Substitutions in a minibinder against a DUF4433 domain-containing protein

The target was a DUF4433 domain-containing protein from Alphaproteobacteria.

Target sequence: MKVYHYTKEFHLERILSDGFIKVAPFVSPMPDLVWLTSEEFVPNTARPQNQHADPPRFFDVFKYHRFVFDSSNPLIKPWTTYQKTFEEKRVVTALNKTAKDLKDKPESWYVSEEPLPIEEYEKATANPDVNVFIGGEWV

Starting binder sequence: LKLKLTFKDELKHRGYDISVYQRDKNGAYYFLIKKDGKIIFDEFSDYPLDSEAEAIEDGKKTIDLILQ

The two are predicted to dock like this:
């Protein structure tokens, strides 16, 4: 099954020069990981928010790319399985809740504990149907 | 939940502040963008940058995109 690592376009040249997707911190105290998803849009948790707009909204000025992998890759593990290895469940619960509040699907997430050698990449987009915070909800 | 980040520098670009941080003494660099003391952009988890100069460069690019 295809899984994707999403990134902002202005990181693309650096990633290509590296030859790998580097592990990076996302939420403390989790280890540095590569994050991937099977979803066809940039995760909303990865989209910068303009909370000072009225109403609050995501910034729409960024362009994105995605790096394509197969979920059968031995370095790539489902988040649903990987999250069970943490003793500190409060971090996992908070992360999953934050993602769901932003209309992301944590059940679609994958992780790698190691850098991933680059394969294919292509242009990507944020979900056009989720842009504005109205009535306590992102729509 | 927070990373341990050390403040490195802050500068102005087109009316915005770019604040640069480093994870640990030898870790990656990150930046925030502020307007009137309020954080409007937080880019610390997407790509680990290798220098303060790269963080400043990306901060300026981000401001330029926002102001288009």

All structures and effects on binding described here were inferred by computation, and none was measured.

In the first round, the binder substitutions Leu1 to Phe and Ser45 to Gly left predicted binding essentially unchanged. Residue 1 moved from target Val27 and Val91 to target Pro29, Met30 and Pro31, while the new loop glycine formed a backbone hydrogen bond with target Pro25. Losses elsewhere, including binder Glu57's salt bridge to target Arg14, may have offset these gains. The starting design remained the parent, the best design so far and the basis for the next round.

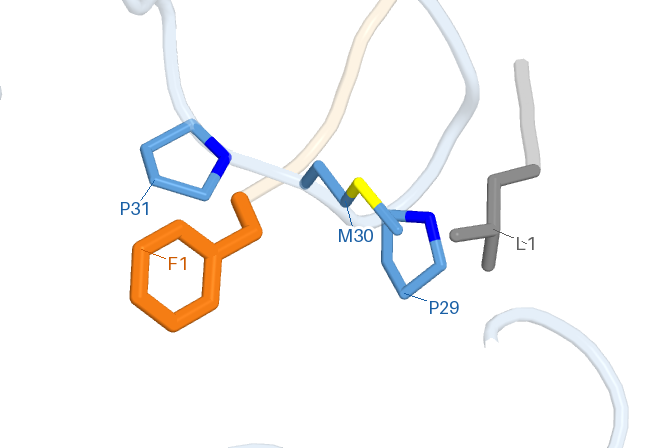
Leu1 to Phe near target Pro29, Met30 and Pro31, with the old binder laid onto the new pose, the old side chain gray, the new one orange and target residues blue. Dashes in these pictures mark polar contacts in a single prediction; a bond that most other predictions lack is treated as absent in the text.

Round 2 combined Ile40 to Phe with Thr62 to Ser, and the variant was comparable to the parent by the score. On the binder's fourth strand, the larger ring rested against target His52 and Phe59, which isoleucine had only grazed. In the helix, serine preserved threonine's contact with target Phe62. The added packing brought no evident net benefit, and neither substitution was kept.

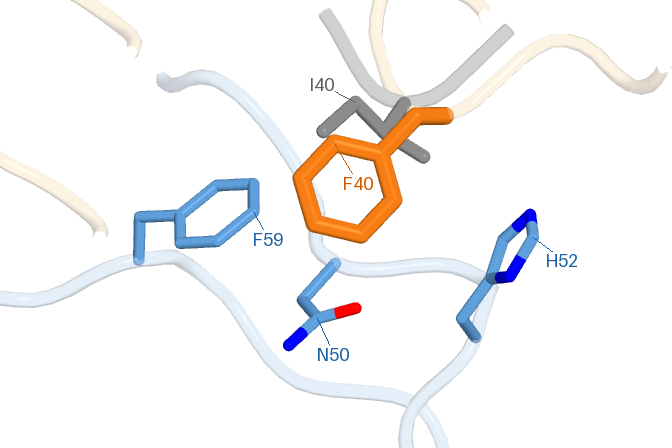
Ile40 to Phe beside target Asn50, His52 and Phe59.

With Leu1 to Tyr and Phe44 to Leu, round 3 gave an about equally good predicted binder. Tyrosine gave up the contacts with target Val27 and Val91, and loop position 44 had no lasting contact with either side chain. The original packing at position 1 therefore seemed dispensable. The parent was retained.

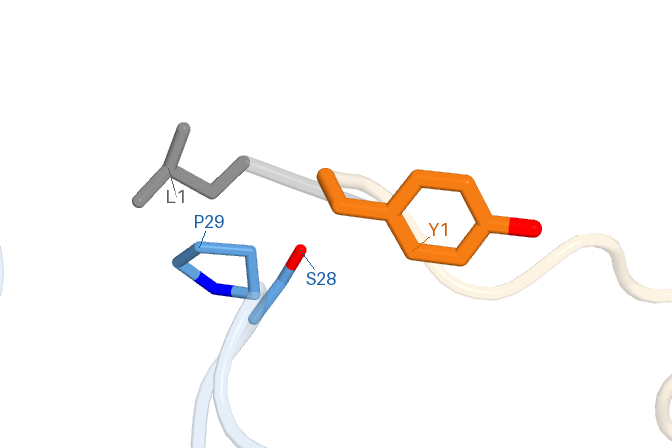
Leu1 to Tyr near target Ser28 and Pro29, with the old binder superimposed on the new pose.

Round 4 introduced Glu54 to Arg and Ile66 to Glu into the helix, and predicted binding was greatly reduced. In the parent, Glu54 had formed a salt bridge with target Arg14, and Ile66 had lain against target Phe59. The variant could not be placed reliably on the target and was discarded. Repulsion between arginines and a charge at a hydrophobic contact were both plausible causes.

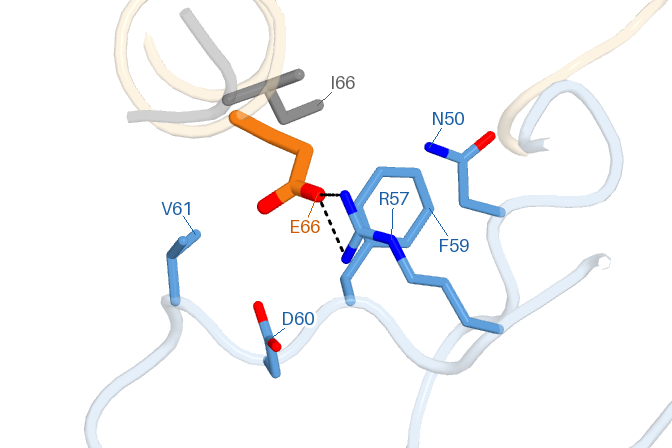
Ile66 to Glu with target Phe59, Asp60 and Val61.

In round 5, Leu1 to Phe and Arg23 to Leu produced a better predicted binder. Phe1 contacted target Arg90 and Val91 and made a backbone hydrogen bond with target Ser28. On the second strand, Leu23 kept the contact with target Pro25 but lost arginine's salt bridge to target Asp32, which binder Lys25 took over. Leucine may have suited the nonpolar proline ring, although its contribution was not isolated. This variant became the parent.

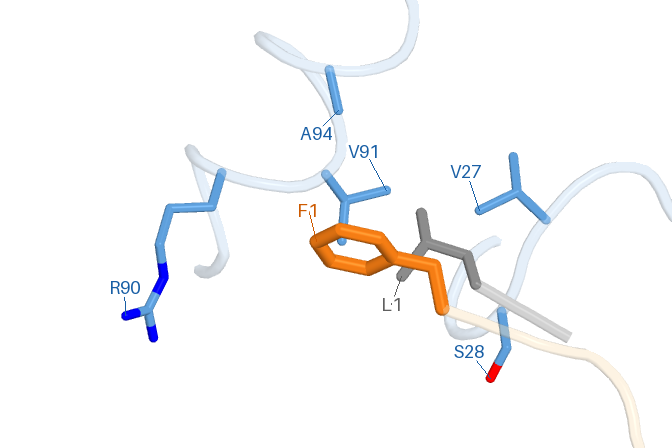
Leu1 to Phe among target Val27, Ser28, Arg90, Val91 and Ala94.

Ala28 to Trp and Leu65 to Glu, in round 6, made the design less likely to bind, by the model. On the third strand, tryptophan reached target Ala24, Pro25 and Asp32, where alanine had made no lasting contact. In the helix, Leu65 had covered target Phe10, Val61 and Phe62, whereas glutamate touched only the two rings. A carboxylate on this hydrophobic patch probably cost more than any gain from the tryptophan, and the pair was dropped.

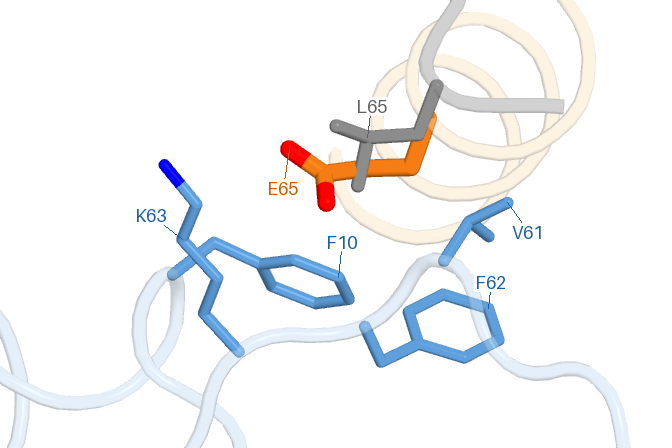
Leu65 to Glu against target Phe10, Val61 and Phe62.

Round 7 paired Asp50 to Glu with Lys61 to Asn, and predicted binding was improved. The longer acid at loop position 50 kept its salt bridge to target Lys22 and also lay along that residue. In the helix, asparagine removed a positive charge near target Arg14 and contacted target Phe10, while binder Asp58 gained a hydrogen bond to target His11. Either closer packing or relief of repulsion could have helped. Both substitutions entered the parent.

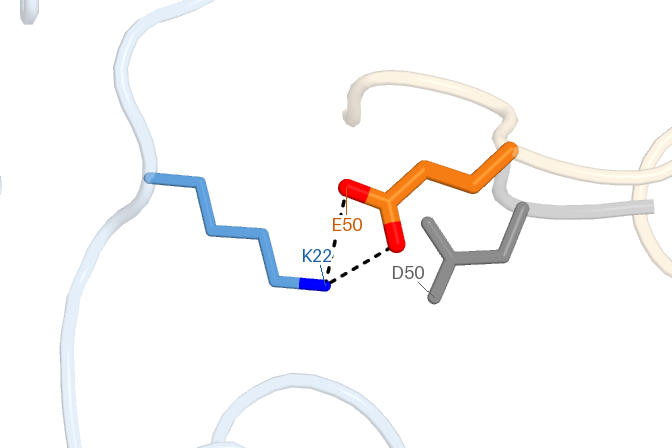
Asp50 to Glu beside target Lys22.

The variant of round 8, with Ser45 to Leu and Leu65 to Glu, was far inferior by the score. Leu45 gained a contact with target Phe26, but Glu65 again lost target Val61, and binder Glu43 left target Pro48 and Gln49 for a salt bridge with target Lys8. Two setbacks sharing Glu65 suggested that this position needed a hydrophobic side chain. The parent stood.

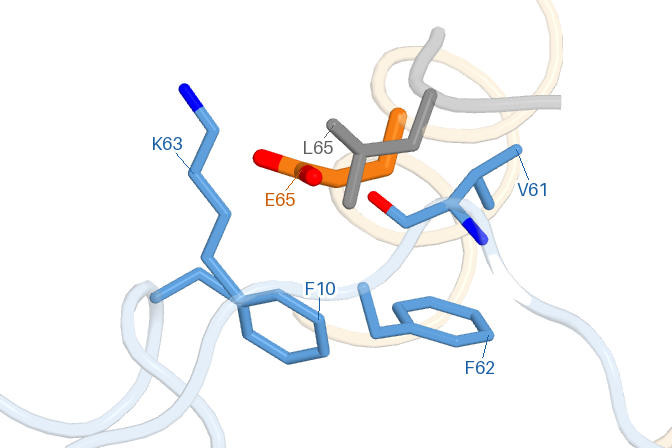
Leu65 to Glu with target Phe10, Val61, Phe62 and Lys63.

Phe44 to Asn and Glu54 to Met, tested in round 9, were expected to leave affinity about the same. Asn44 only brushed target Phe26, where phenylalanine had held no steady contact, and Met54 lay against target Arg14 as glutamate had in this parent. An acid thus appeared unnecessary at position 54. Neither substitution was adopted in this round.

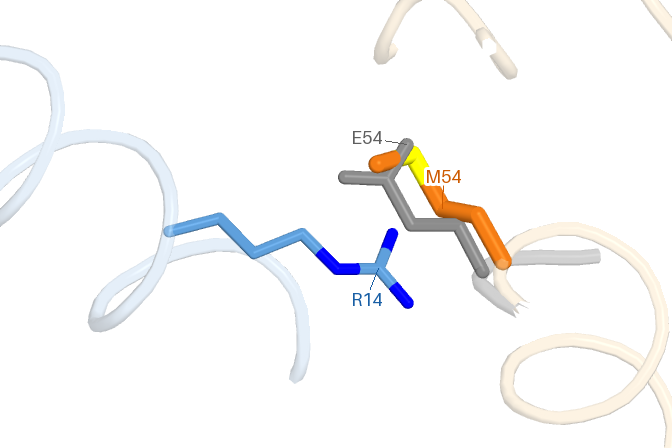
Glu54 to Met beside target Arg14.

Round 10 made Asn61 to Lys and Leu65 to Ala, giving a poorer predicted binder. Lysine still touched target Phe10 but returned a positive charge to the neighborhood of target Arg14. Alanine reached only target Phe62, losing leucine's contacts with target Phe10 and Val61. Repulsion, incomplete coverage of the patch or both may have been responsible, and the variant was set aside.

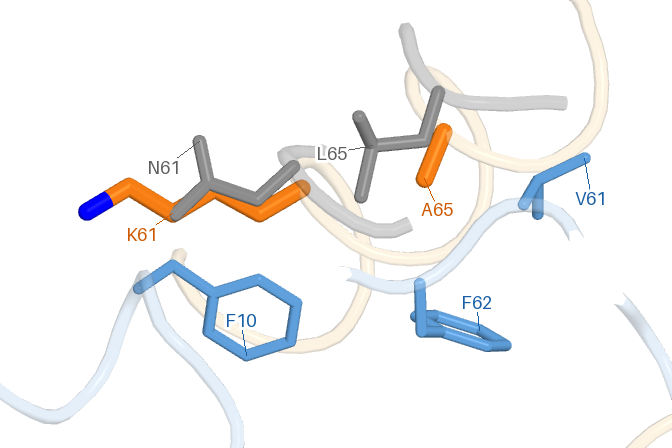
Leu65 to Ala and Asn61 to Lys near target Phe10, Val61 and Phe62.

In round 11, Phe44 to His and Asp58 to Glu were expected to reduce affinity sharply. Position 44 stayed without a stable partner, and Glu58 retained aspartate's interactions with target Phe10, His11 and Arg14, so the direct contacts did not explain the decline. The longer acid may have disturbed its neighbors, since binder Asp46 lost its hydrogen bond to target His11. The pair was rejected.

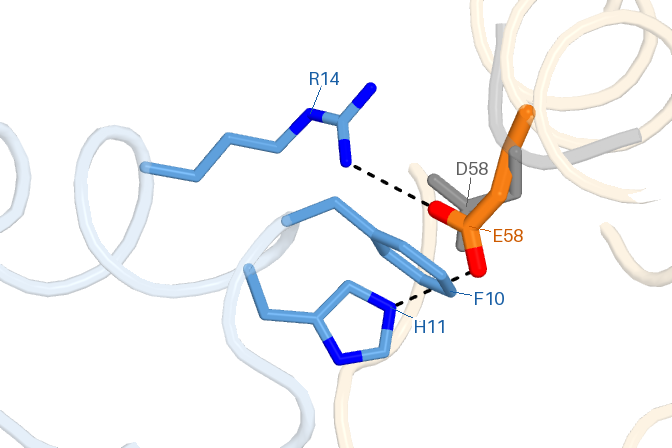
Asp58 to Glu among target Phe10, His11 and Arg14.

After Lys25 to Glu and Glu43 to Leu in round 12, predicted binding was reduced. Loop residue 25 switched its hydrogen bond from the backbone of target Met30 to that of target Ser28. Leu43 lost both the packing against target Pro48 and the hydrogen bond to the backbone of target Gln49, which a hydrocarbon side chain cannot make. That loss was a plausible cause, though not separable from the charge reversal. The parent was kept.

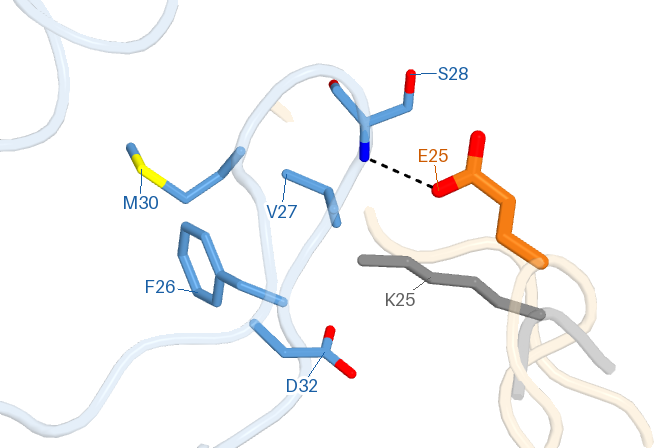
Lys25 to Glu near target Ser28, Met30 and Asp32.

Round 13 brought Asp46 to Tyr and Tyr47 to Met, and the result was a much poorer predicted binder. In this loop, Asp46 had hydrogen bonded to target Thr7 and His11 and engaged both the backbone and charge of target Lys8. Tyrosine exchanged that network for packing against target Phe26 and Ala46. Met47 still touched target His11, Arg14 and Ile15 but lacked the hydrogen bond to target Asp18. Packing apparently could not replace these polar interactions, and neither substitution was retained.

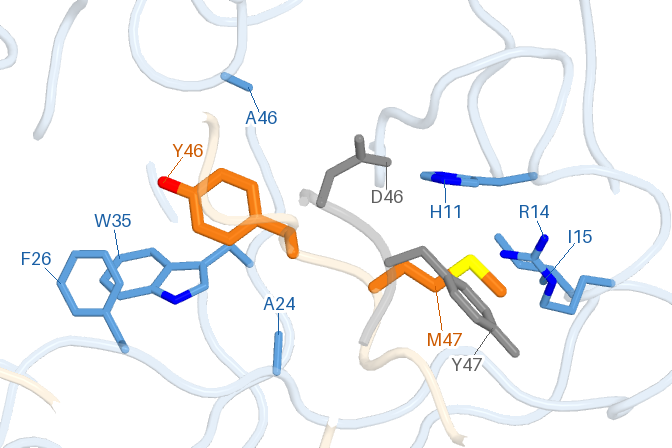
Asp46 to Tyr and Tyr47 to Met with target His11, Arg14, Ile15, Phe26 and Ala46.

Phe41 to Leu and Asp46 to Asn made the design of round 14 inferior by the score. On the fourth strand, leucine held target Pro48 and Phe59 but no longer reached target Phe62. The neutral Asn46 lost the salt bridge to target Lys8, instead contacting target His5 and the backbone of target Tyr6. Either seemingly conservative change could have accounted for the decline, and both were abandoned.

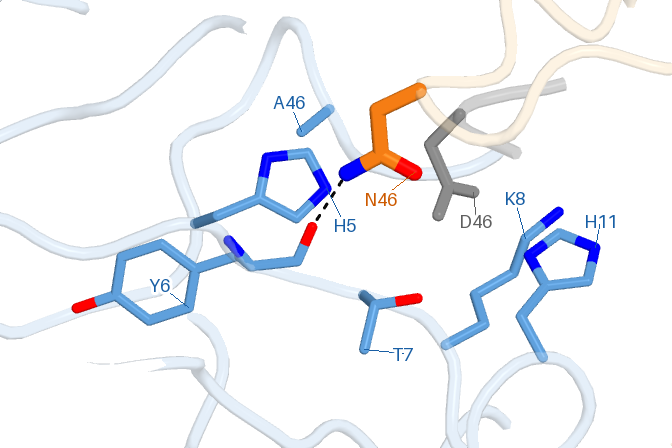
Asp46 to Asn near target His5, Tyr6, Thr7, Lys8 and His11.

In round 15, Lys12 to Glu and Glu43 to Asp left the binder less likely to bind, by the model. Position 12, on the first strand, had no steady target contact before or after. The shorter Asp43 still touched target Pro48 but lost the hydrogen bond to target Gln49. This suggested that reach mattered at position 43, although an indirect effect of Glu12 remained possible. The parent was unchanged.

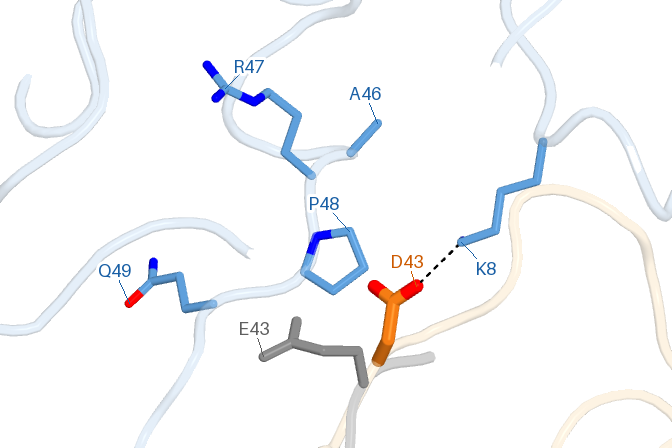
Glu43 to Asp near target Lys8, Pro48 and Gln49.

Round 16 joined Leu32 to Lys with Glu54 to Met, and the variant was superior by the score. Neither residue at position 32, on the third strand, made steady contact with the target, and Met54 simply preserved the packing against target Arg14. Elsewhere, binder Phe44 gained contact with target Val27, and binder Tyr47 settled against target Asp18. Because Met54 had brought no gain alongside Asn44, Lys32 may have acted indirectly, but the contacts gave no clear explanation. Both substitutions were carried into the new parent.

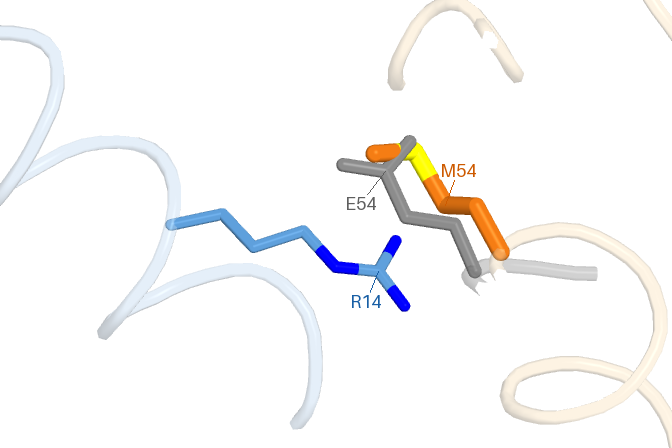
Glu54 to Met against target Arg14.

With Glu43 to Arg and Glu50 to Lys in round 17, predicted binding was strongly reduced. Arg43 stayed against target Pro48 but hydrogen bonded to the backbone of target Thr45 and Arg47 in place of Gln49. Lys50 turned the salt bridge with target Lys22 into a meeting of like charges, a likely contributor to the decline. The variant was discarded.

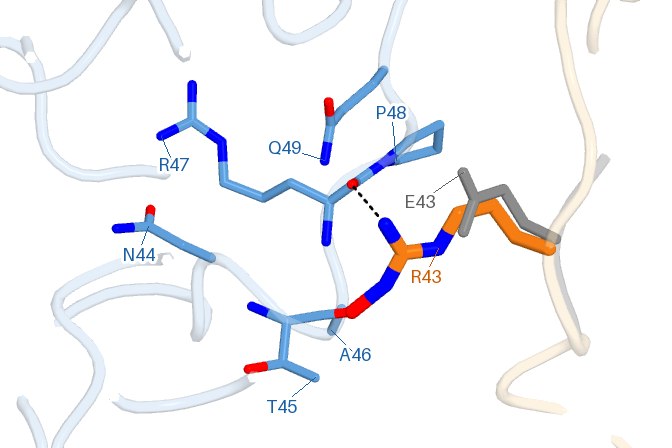
Glu43 to Arg beside target Thr45, Arg47, Pro48 and Gln49.

Round 18 tested Pro48 to Trp and Leu49 to Glu, which yielded a far poorer predicted binder. Tryptophan kept proline's contacts with target Lys22 and Ala24 and added hydrogen bonds to target Lys22 and Val23. Glu49 formed a salt bridge with target Arg14, which leucine had scarcely touched. These gains did not explain the outcome; the loop may have depended on proline's rigidity or on leucine's packing within the binder. The parent was retained.

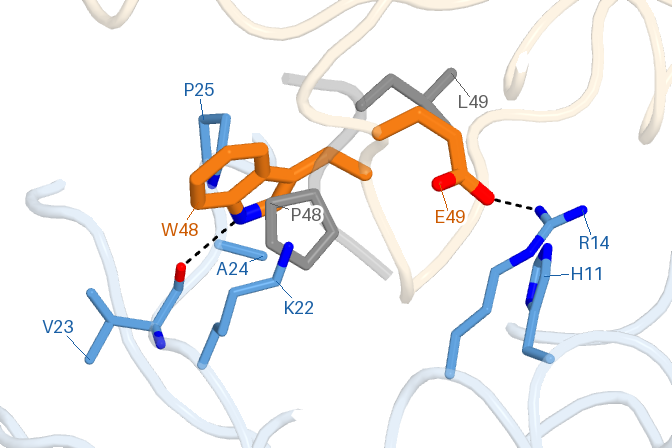
Pro48 to Trp and Leu49 to Glu with target Arg14, Lys22, Val23 and Ala24.

In round 19, Phe41 to Lys and Phe44 to Leu made the design much less likely to bind, by the model. Phe41 had occupied the hydrophobic surface of target Pro48, Phe59 and Phe62, which lysine left for target Gln49. Phe44 by now spanned target Pro25, Phe26 and Val27, of which leucine kept only Phe26. Leu44 had been tolerated in round 3, but before this position engaged the target, so the loss of either ring could have mattered. Neither substitution was kept.

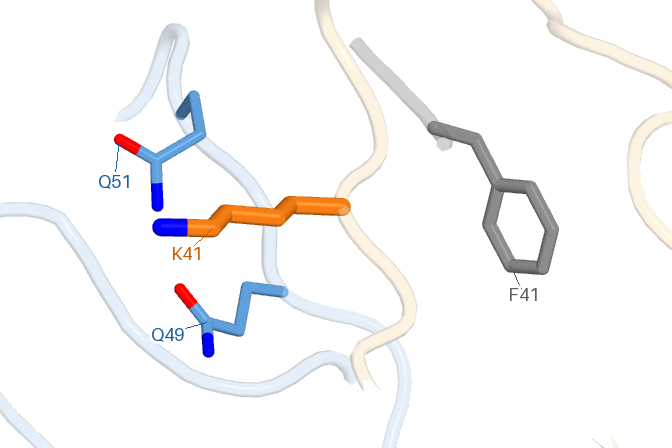
Phe41 to Lys near target Gln49 and Gln51, with the old binder overlaid on the new pose.

The best design overall came from round 16 and carried Leu1 to Phe, Arg23 to Leu, Leu32 to Lys, Asp50 to Glu, Glu54 to Met and Lys61 to Asn. It was a far better predicted binder than the starting design, with a confidently modelled interface.

Final binder sequence: FKLKLTFKDELKHRGYDISVYQLDKNGAYYFKIKKDGKIIFDEFSDYPLESEAMAIEDGKNTIDLILQ

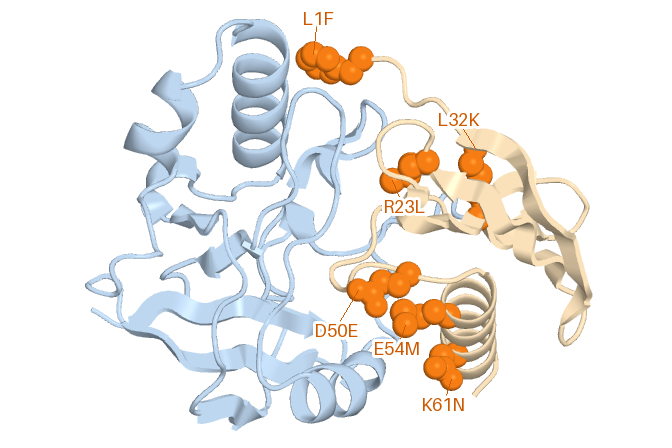
The whole final complex, with the target pale blue, the binder pale orange and the side chains that differ from the start as orange spheres.

Taken together, the predictions favored large hydrophobic side chains at binder positions 41, 65 and 66, covering target Phe10, Pro48, Phe59, Val61 and Phe62. They also favored closely fitted polar groups: binder Asp46 at target Thr7, Lys8 and His11, binder Tyr47 at target Asp18, binder Asp58 at target His11 and Arg14, and binder Glu43 at the backbone of target Gln49. The preferred binder offered an acid at position 50 to target Lys22, kept positions 54 and 61 uncharged near target Arg14, and placed Leu23 against target Pro25 and Phe1 against target Val91. Because substitutions came in pairs, these individual preferences remained inferences. The predictions argued against positive charges facing target Arg14 or Lys22, charged or small residues on the hydrophobic patch, altered acid lengths at binder positions 43 and 58, and remodelling of the binder loop from Asp46 to Leu49, even when it added contacts.